Designing a nanobody against Cas2

The starting design is a nanobody that sits against a helix and the adjoining loop of its target, the CRISPR-associated endoribonuclease Cas2 from the PVC group of bacteria. All structures and effects described here come from computational assessment of the interface, not from experiments.

Target sequence: MKTNPITHRRHYVITYDVSDDKRRNRIFKTLYDHGDHVQFSVFVCQLTKRERVDLMAKLTHIVNHKEDQIMLIDLGTAQTDCRTLIQTVGKAYYPLTSTFIV

Starting nanobody: QVQLQESGGGLVQAGGSLRLSCAGSGRWSSVLLVAWFRQAPGKEREFVSSIIWDTGVTVYRDSVKGRFTIARDNAANAVYLQMNSLKPEDTAVYYCAAFLDGAPHFYWGQGTQVTVSS

Structure prediction before any mutation:
Amino acid sequence: MKTNPITHRRHYVITYDVSDDKRRNRIFKTLYDHGDHVQFSVFVCQLTKRERVDLMAKLTHIVNHKEDQIMLIDLGTAQTDCRTLIQTVGKAYYPLTSTFIV
Amino acid sequence: QVQLQESGGGLVQAGGSLRLSCAGSGRWSSVLLVAWFRQAPGKEREFVSSIIWDTGVTVYRDSVKGRFTIARDNAANAVYLQMNSLKPEDTAVYYCAAFLDGAPHFYWGQGTQVTVSS
Repeated sequence: MKTNPITHRRHYVITYDVSDDKRRNRIFKTLYDHGDHVQFSVFVCQLTKRERVDLMAKLTHIVNHKEDQIMLIDLGTAQTDCRTLIQTVGKAYYPLTSTFIV
Repeated sequence: QVQLQESGGGLVQAGGSLRLSCAGSGRWSSVLLVAWFRQAPGKEREFVSSIIWDTGVTVYRDSVKGRFTIARDNAANAVYLQMNSLKPEDTAVYYCAAFLDGAPHFYWGQGTQVTVSS
């Protein structure tokens, strides 16, 4: 089951639309442990499959399944330069150094 | 695309027990997470318990810890919820849900009614 972490880590953009302040704060704190906060309600996370499933289980526990939405957008392997996939107008997106430590 | 069928609901007196089953079919090899939810009349659907398919790691809502146990049967593509020490506030329709790798959303069963009388 376990494999080389570099080849099995993938970048995800995780965005959420959650109206309740308490649930939104819990989601923020949960995502903060797993990735970089890049914009209001947007994180970029570098996750193995196991880490993604663990994160999804935590989020499933928190959300209101009729009112809330969390999107996980798969951007490809950890070797993919996110700057080729993410374009900005205004402030530039700079990946934190942790996204390059593998 | 999986299909989920809940069973085992019914009427039980407070303090009693029920065992719910969730039978899965279809593309089950992609299942990542199976969860139980419940919805009482006039209330929002709420998380009850989940199990990560590969590892068996479980999560429980605080109000059911120590009373409910989620378990899987890998060979049968099934998940069970053993509900002990049932209380009237456990009365709800119980739904099984599965999250699959590569799918955009949970797949849901039709639900099974659990009624706990005092």

Residues are numbered sequentially along each chain, without an antibody numbering scheme. In the nanobody's first binding loop, CDR1, L32 rests on target V53, and L33 on A57 and T60. In CDR2, I52 meets target V53, D54 and A57, while V59 meets H61. CDR3 places F99 against target M56 and F106 against T60, and its D101 forms salt bridges with K49 and R52. The framework also takes part: F37 touches target T60 and H65, F47 touches T60 and H61, and E44 hydrogen-bonds to N64 near the similarly charged E67.

The first design makes two nanobody mutations, I52->L and F99->Y, and predicted affinity decreases. Leucine shifts the branching of the side chain that lay against target V53, D54 and A57, while tyrosine adds a hydroxyl to the ring on M56. The variant has no reliable binding pose, so its new contacts are unknown.

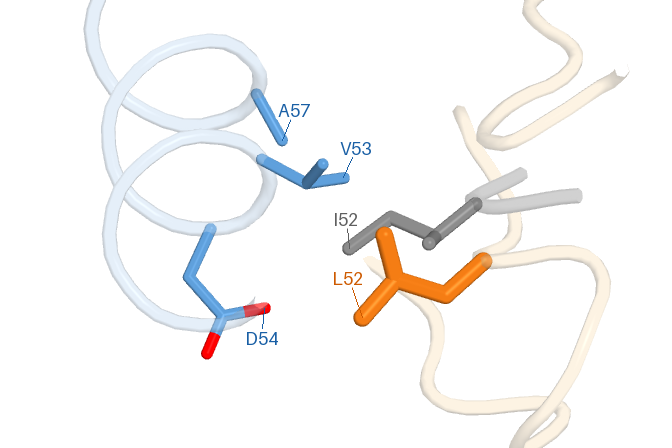
I52->L beside target V53, D54 and A57, with the old side chain gray, the new one orange and target residues blue. The close-ups each come from a single predicted structure, whose polar contacts are dashed; only those that persist from model to model count as bonds in the text.

With L33->F and D54->L, again made from the starting design, predicted affinity falls. The nanobody's D54 had no consistent target contact, whereas L33 sat on target A57 and T60. A ring may be too bulky there, though the new arrangement is too uncertain to show it.

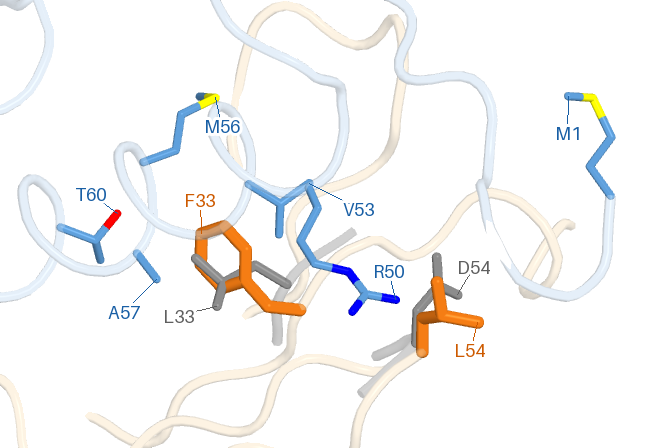
L33->F and D54->L, with target residues including R50, A57 and T60.

Pairing L32->I with F106->K lowers predicted affinity. One mutation reshapes the side chain on target V53, and the other replaces the ring on T60 with a flexible, charged chain. Burying an unpaired charge is generally costly, but without a dependable pose either could be responsible.

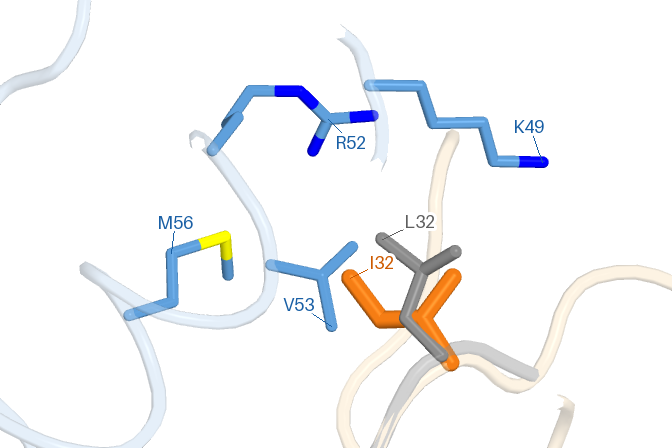
L32->I beside target K49, R52, V53 and M56.

Next come F99->L and F106->Q, and predicted affinity decreases. CDR3 gives up the aromatic rings that covered target M56 and T60. Lost hydrophobic surface is one possible cause, although the replacements cannot be placed with confidence.

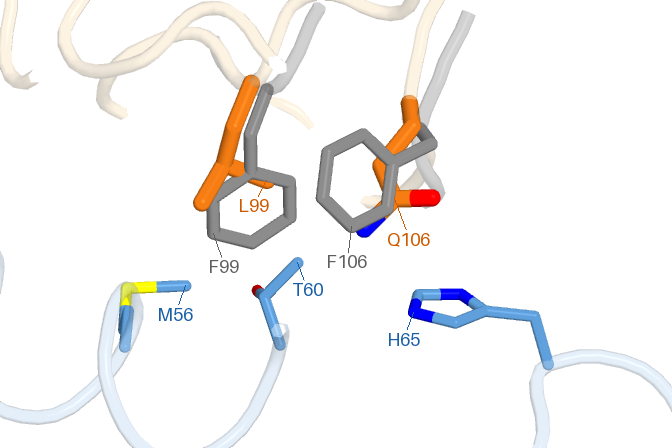
F99->L and F106->Q with target M56, T60 and H65.

Combining L32->P with F99->L also reduces predicted affinity. The original residues touched target V53 and M56, on neighbouring turns of the helix. Proline restricts the backbone and might distort CDR1, but no clear pose emerges to confirm that.

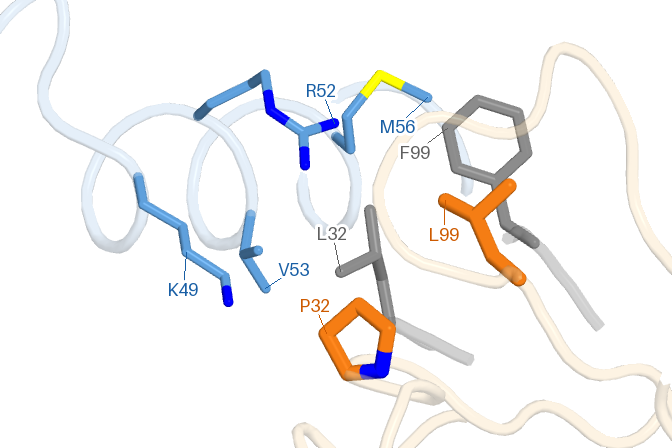
L32->P and F99->L with target K49, R52, V53 and M56.

For V57->F with D101->R, predicted affinity goes down. Nanobody V57 had no stable partner, but D101 paired with target K49 and R52. The new pose is uncertain; a reasonable inference is that arginine turns that attraction into repulsion.

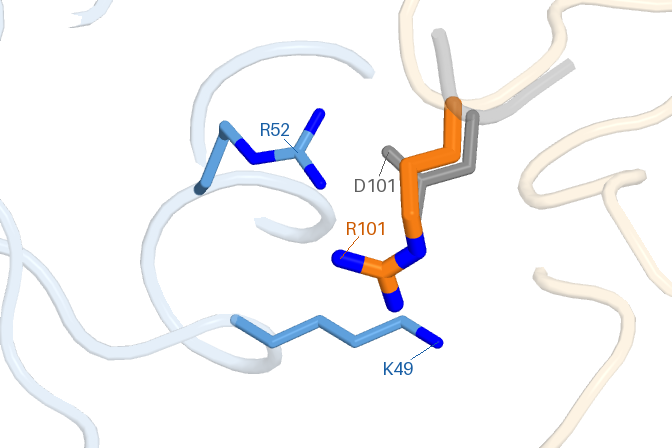
D101->R laid onto the earlier design's pose, beside target K49 and R52.

The design carrying L33->V and F106->Y has lower predicted affinity. Both original side chains touched target T60, and L33 also reached A57. Valine has less reach and tyrosine is more polar, but there are no trustworthy new contacts to show which matters.

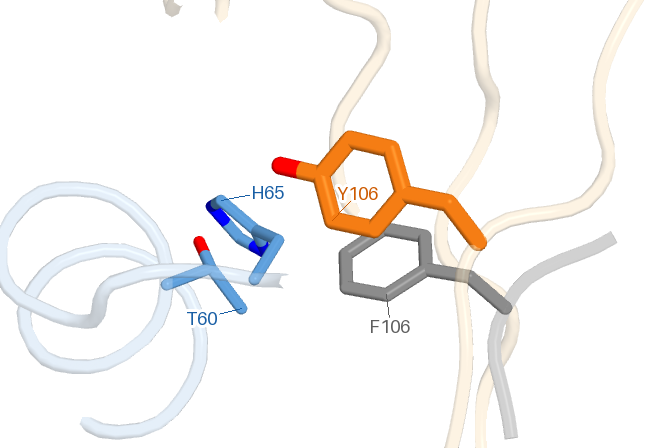
F106->Y beside target T60 and H65.

Mutating the nanobody with D54->S and F99->G decreases predicted affinity. Of the two original residues, only F99 consistently met the target, at M56. Glycine removes that side chain and loosens the backbone, a plausible cause, though the variant's placement is unresolved.

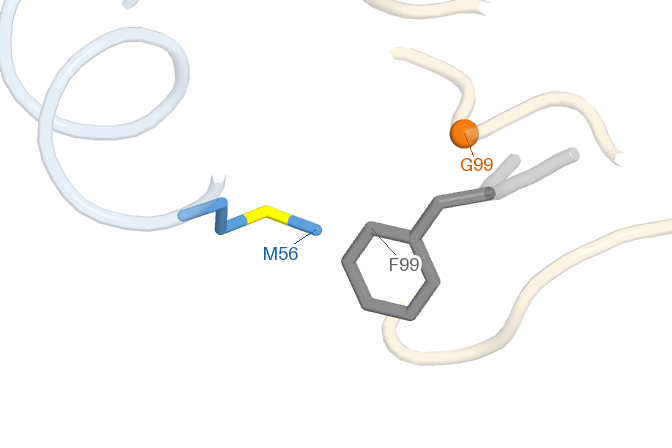
F99->G beside target M56.

When L33->R accompanies F99->E, predicted affinity drops. Hydrophobic residues that met target A57, T60 and M56 become charged, and no convincing pose results. Those three target residues offer no opposite charge, which probably makes them poor partners for either replacement.

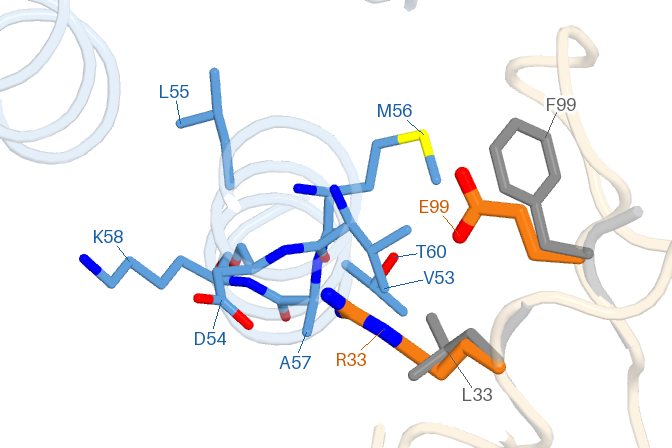
L33->R and F99->E laid onto the earlier pose, with target residues including M56, A57 and T60.

L33->Y together with F99->L brings a decrease in predicted affinity. This adds bulk at the position facing target A57 and T60 and removes it opposite M56. With the new geometry uncertain, the contacts do not explain the result.

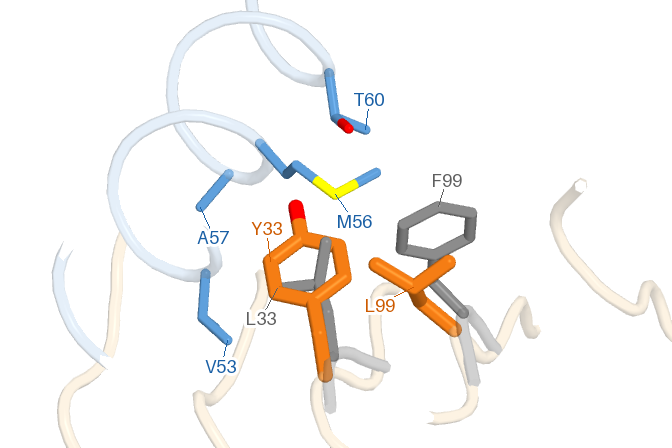
L33->Y and F99->L with target V53, M56, A57 and T60.

With nanobody mutations L33->R and D54->E, predicted affinity declines. Lengthening an acid that had no regular contact seems the milder change, so suspicion falls on losing the leucine against target A57 and T60. Neither new side chain can be reliably located.

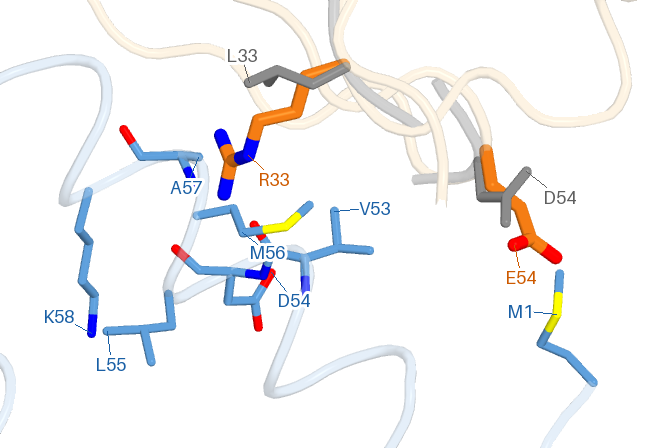
L33->R and D54->E laid onto the earlier pose, with target residues including V53, D54 and A57.

The next design joins L32->I to D54->S, and predicted affinity is lower. It swaps the leucine on target V53 for its isomer and removes a charge with no steady partner. The pose is indeterminate, and the old contacts offer little explanation.

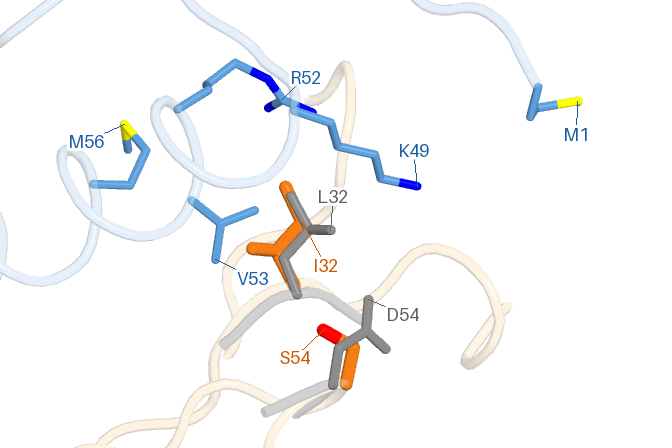
L32->I and D54->S with target M1, K49, R52, V53 and M56.

Introducing T55->W and F106->L increases predicted affinity. Nanobody T55 had no lasting contact, but tryptophan lies against target R50 and V53 and hydrogen-bonds to target D54. Its broad ring system carries an NH group, suiting a patch that mixes nonpolar surface with an acid. Meanwhile, position 106 leaves target T60 and only grazes H65. The contacts suggest a gain from tryptophan, though neither mutation is tested alone. Both carry forward in the best design so far.

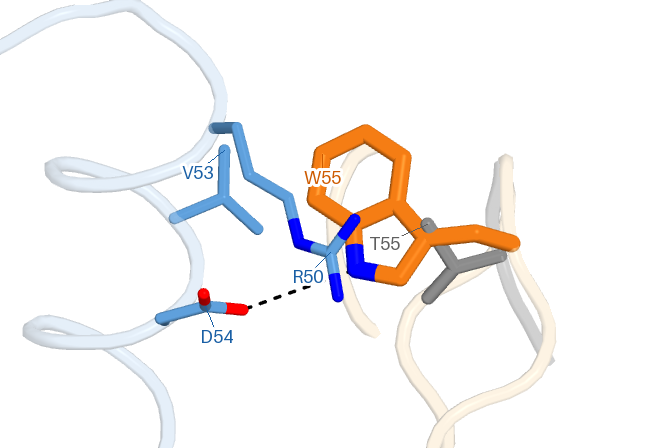
T55->W beside target R50, V53 and D54.

On that background, V57->R and D101->E raise predicted affinity. Nanobody V57 had come to brush target R50; arginine forms a salt bridge with target D54, despite approaching R50's positive charge. E101 keeps the bridge to target R52 but loses the one to K49, and nanobody W55 now also presses against target D54. Closer engagement of that acid may outweigh the costs. Both mutations are kept.

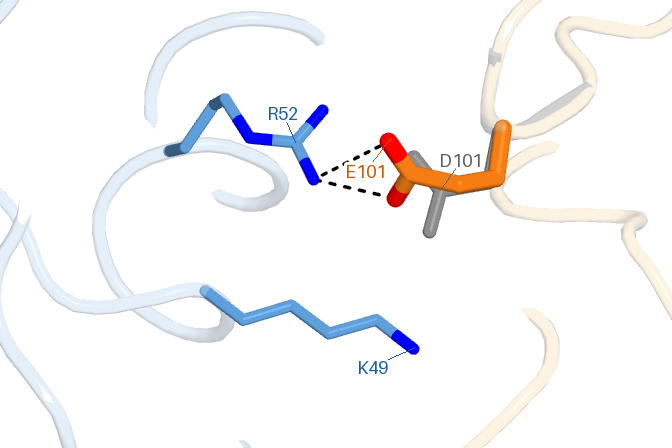
D101->E beside target K49 and R52.

Adding I52->V and V59->I increases predicted affinity further. The shorter V52 retains target V53 but releases D54 and A57. The longer I59 extends its contact from target H61 alone to A57 and K58 as well, and nanobody R57 settles against target D54. Trimming one side chain while extending another may fit CDR2 more evenly to the helix. This becomes the best design so far.

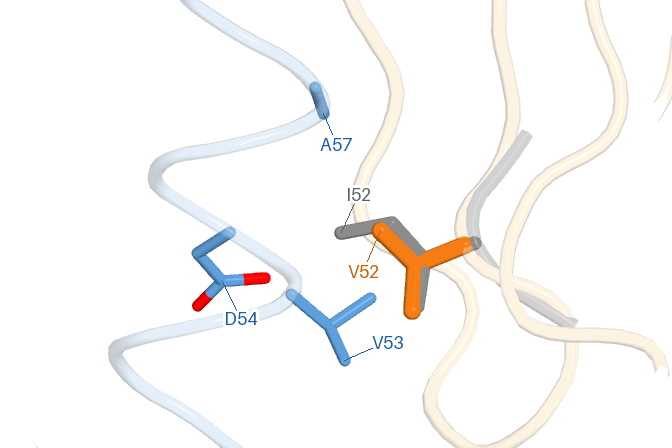
I52->V beside target V53, D54 and A57.

With L33->S and V52->F, predicted affinity decreases sharply. Small, polar serine replaces the leucine on target A57 and T60, while a large ring replaces the valine on V53. No credible pose is found, but a gap at one site and crowding at the other could explain the loss. Neither mutation is kept.

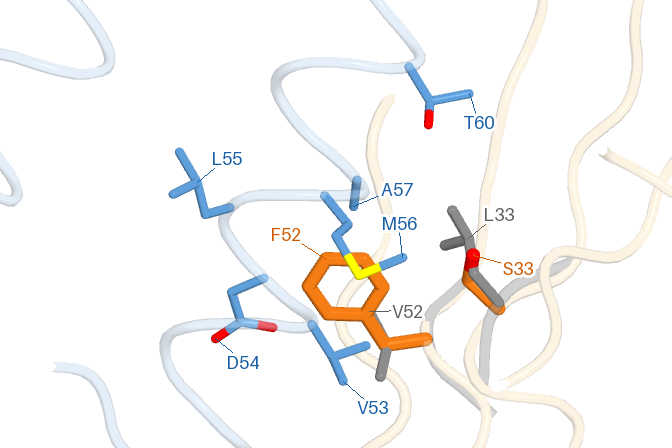
V52->F and L33->S laid onto the earlier pose, with target residues including V53, A57 and T60.

Applied to the best design so far, L32->W and I59->F lower predicted affinity. W32 reaches target M56 and A57 in addition to V53, while F59 keeps A57 and K58 but loses H61. Nanobody F99 shifts from target M56 to T60 and H65, L106 gains H65, and framework F37 and F47 both lose T60. The larger rings seem to win contacts by disturbing established ones, and both are discarded.

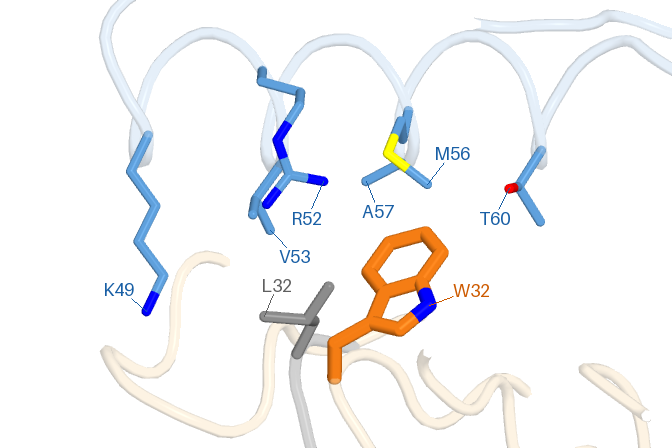
L32->W with target residues including V53, M56 and A57.

The best design overall carries I52->V, T55->W, V57->R, V59->I, D101->E and F106->L. Its predicted affinity is far higher than the starting design's, and its interface is modelled with moderate confidence.

Final nanobody: QVQLQESGGGLVQAGGSLRLSCAGSGRWSSVLLVAWFRQAPGKEREFVSSIVWDWGRTIYRDSVKGRFTIARDNAANAVYLQMNSLKPEDTAVYYCAAFLEGAPHLYWGQGTQVTVSS

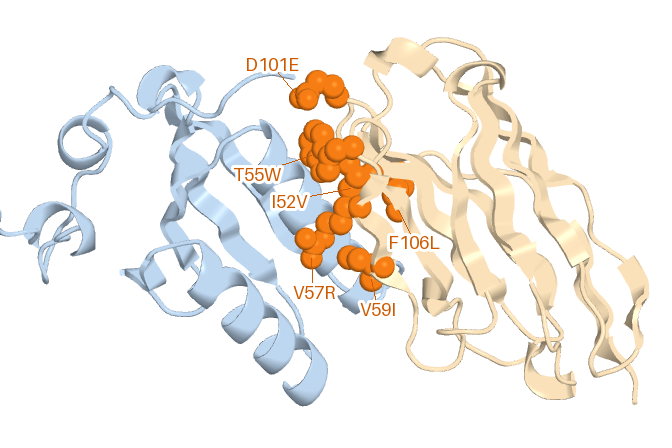
The whole final complex, with the target pale blue, the nanobody pale orange and side chains that differ from the start as orange spheres.

Against this target, the predictions favor a hydrophobic surface along the helix, with polar partners for its charged residues. Mutations came in pairs, so preferences at single positions remain inferences. Nanobody leucines at 32 and 33 cover target V53, A57 and T60, and F99 covers M56; every design altering one of these three has lower predicted affinity. Framework F37, F47 and E44, never varied, hold the region from target T60 to H65. A ring at nanobody position 106 appears dispensable, at least alongside W55.

In CDR2, the predictions favor compact, branched side chains at 52 and 59, tryptophan at 55 and arginine at 57. The last two converge on target D54, although in the final model R57 rests against it without a clear salt bridge and lies near the positive target K58. Nanobody position 101 appears to need an acid facing target R52. The changes to avoid, by these predictions, are a positive charge at 101, charged or very small residues at 33 and 99, and bulky rings at 32, 33, 52 and 59.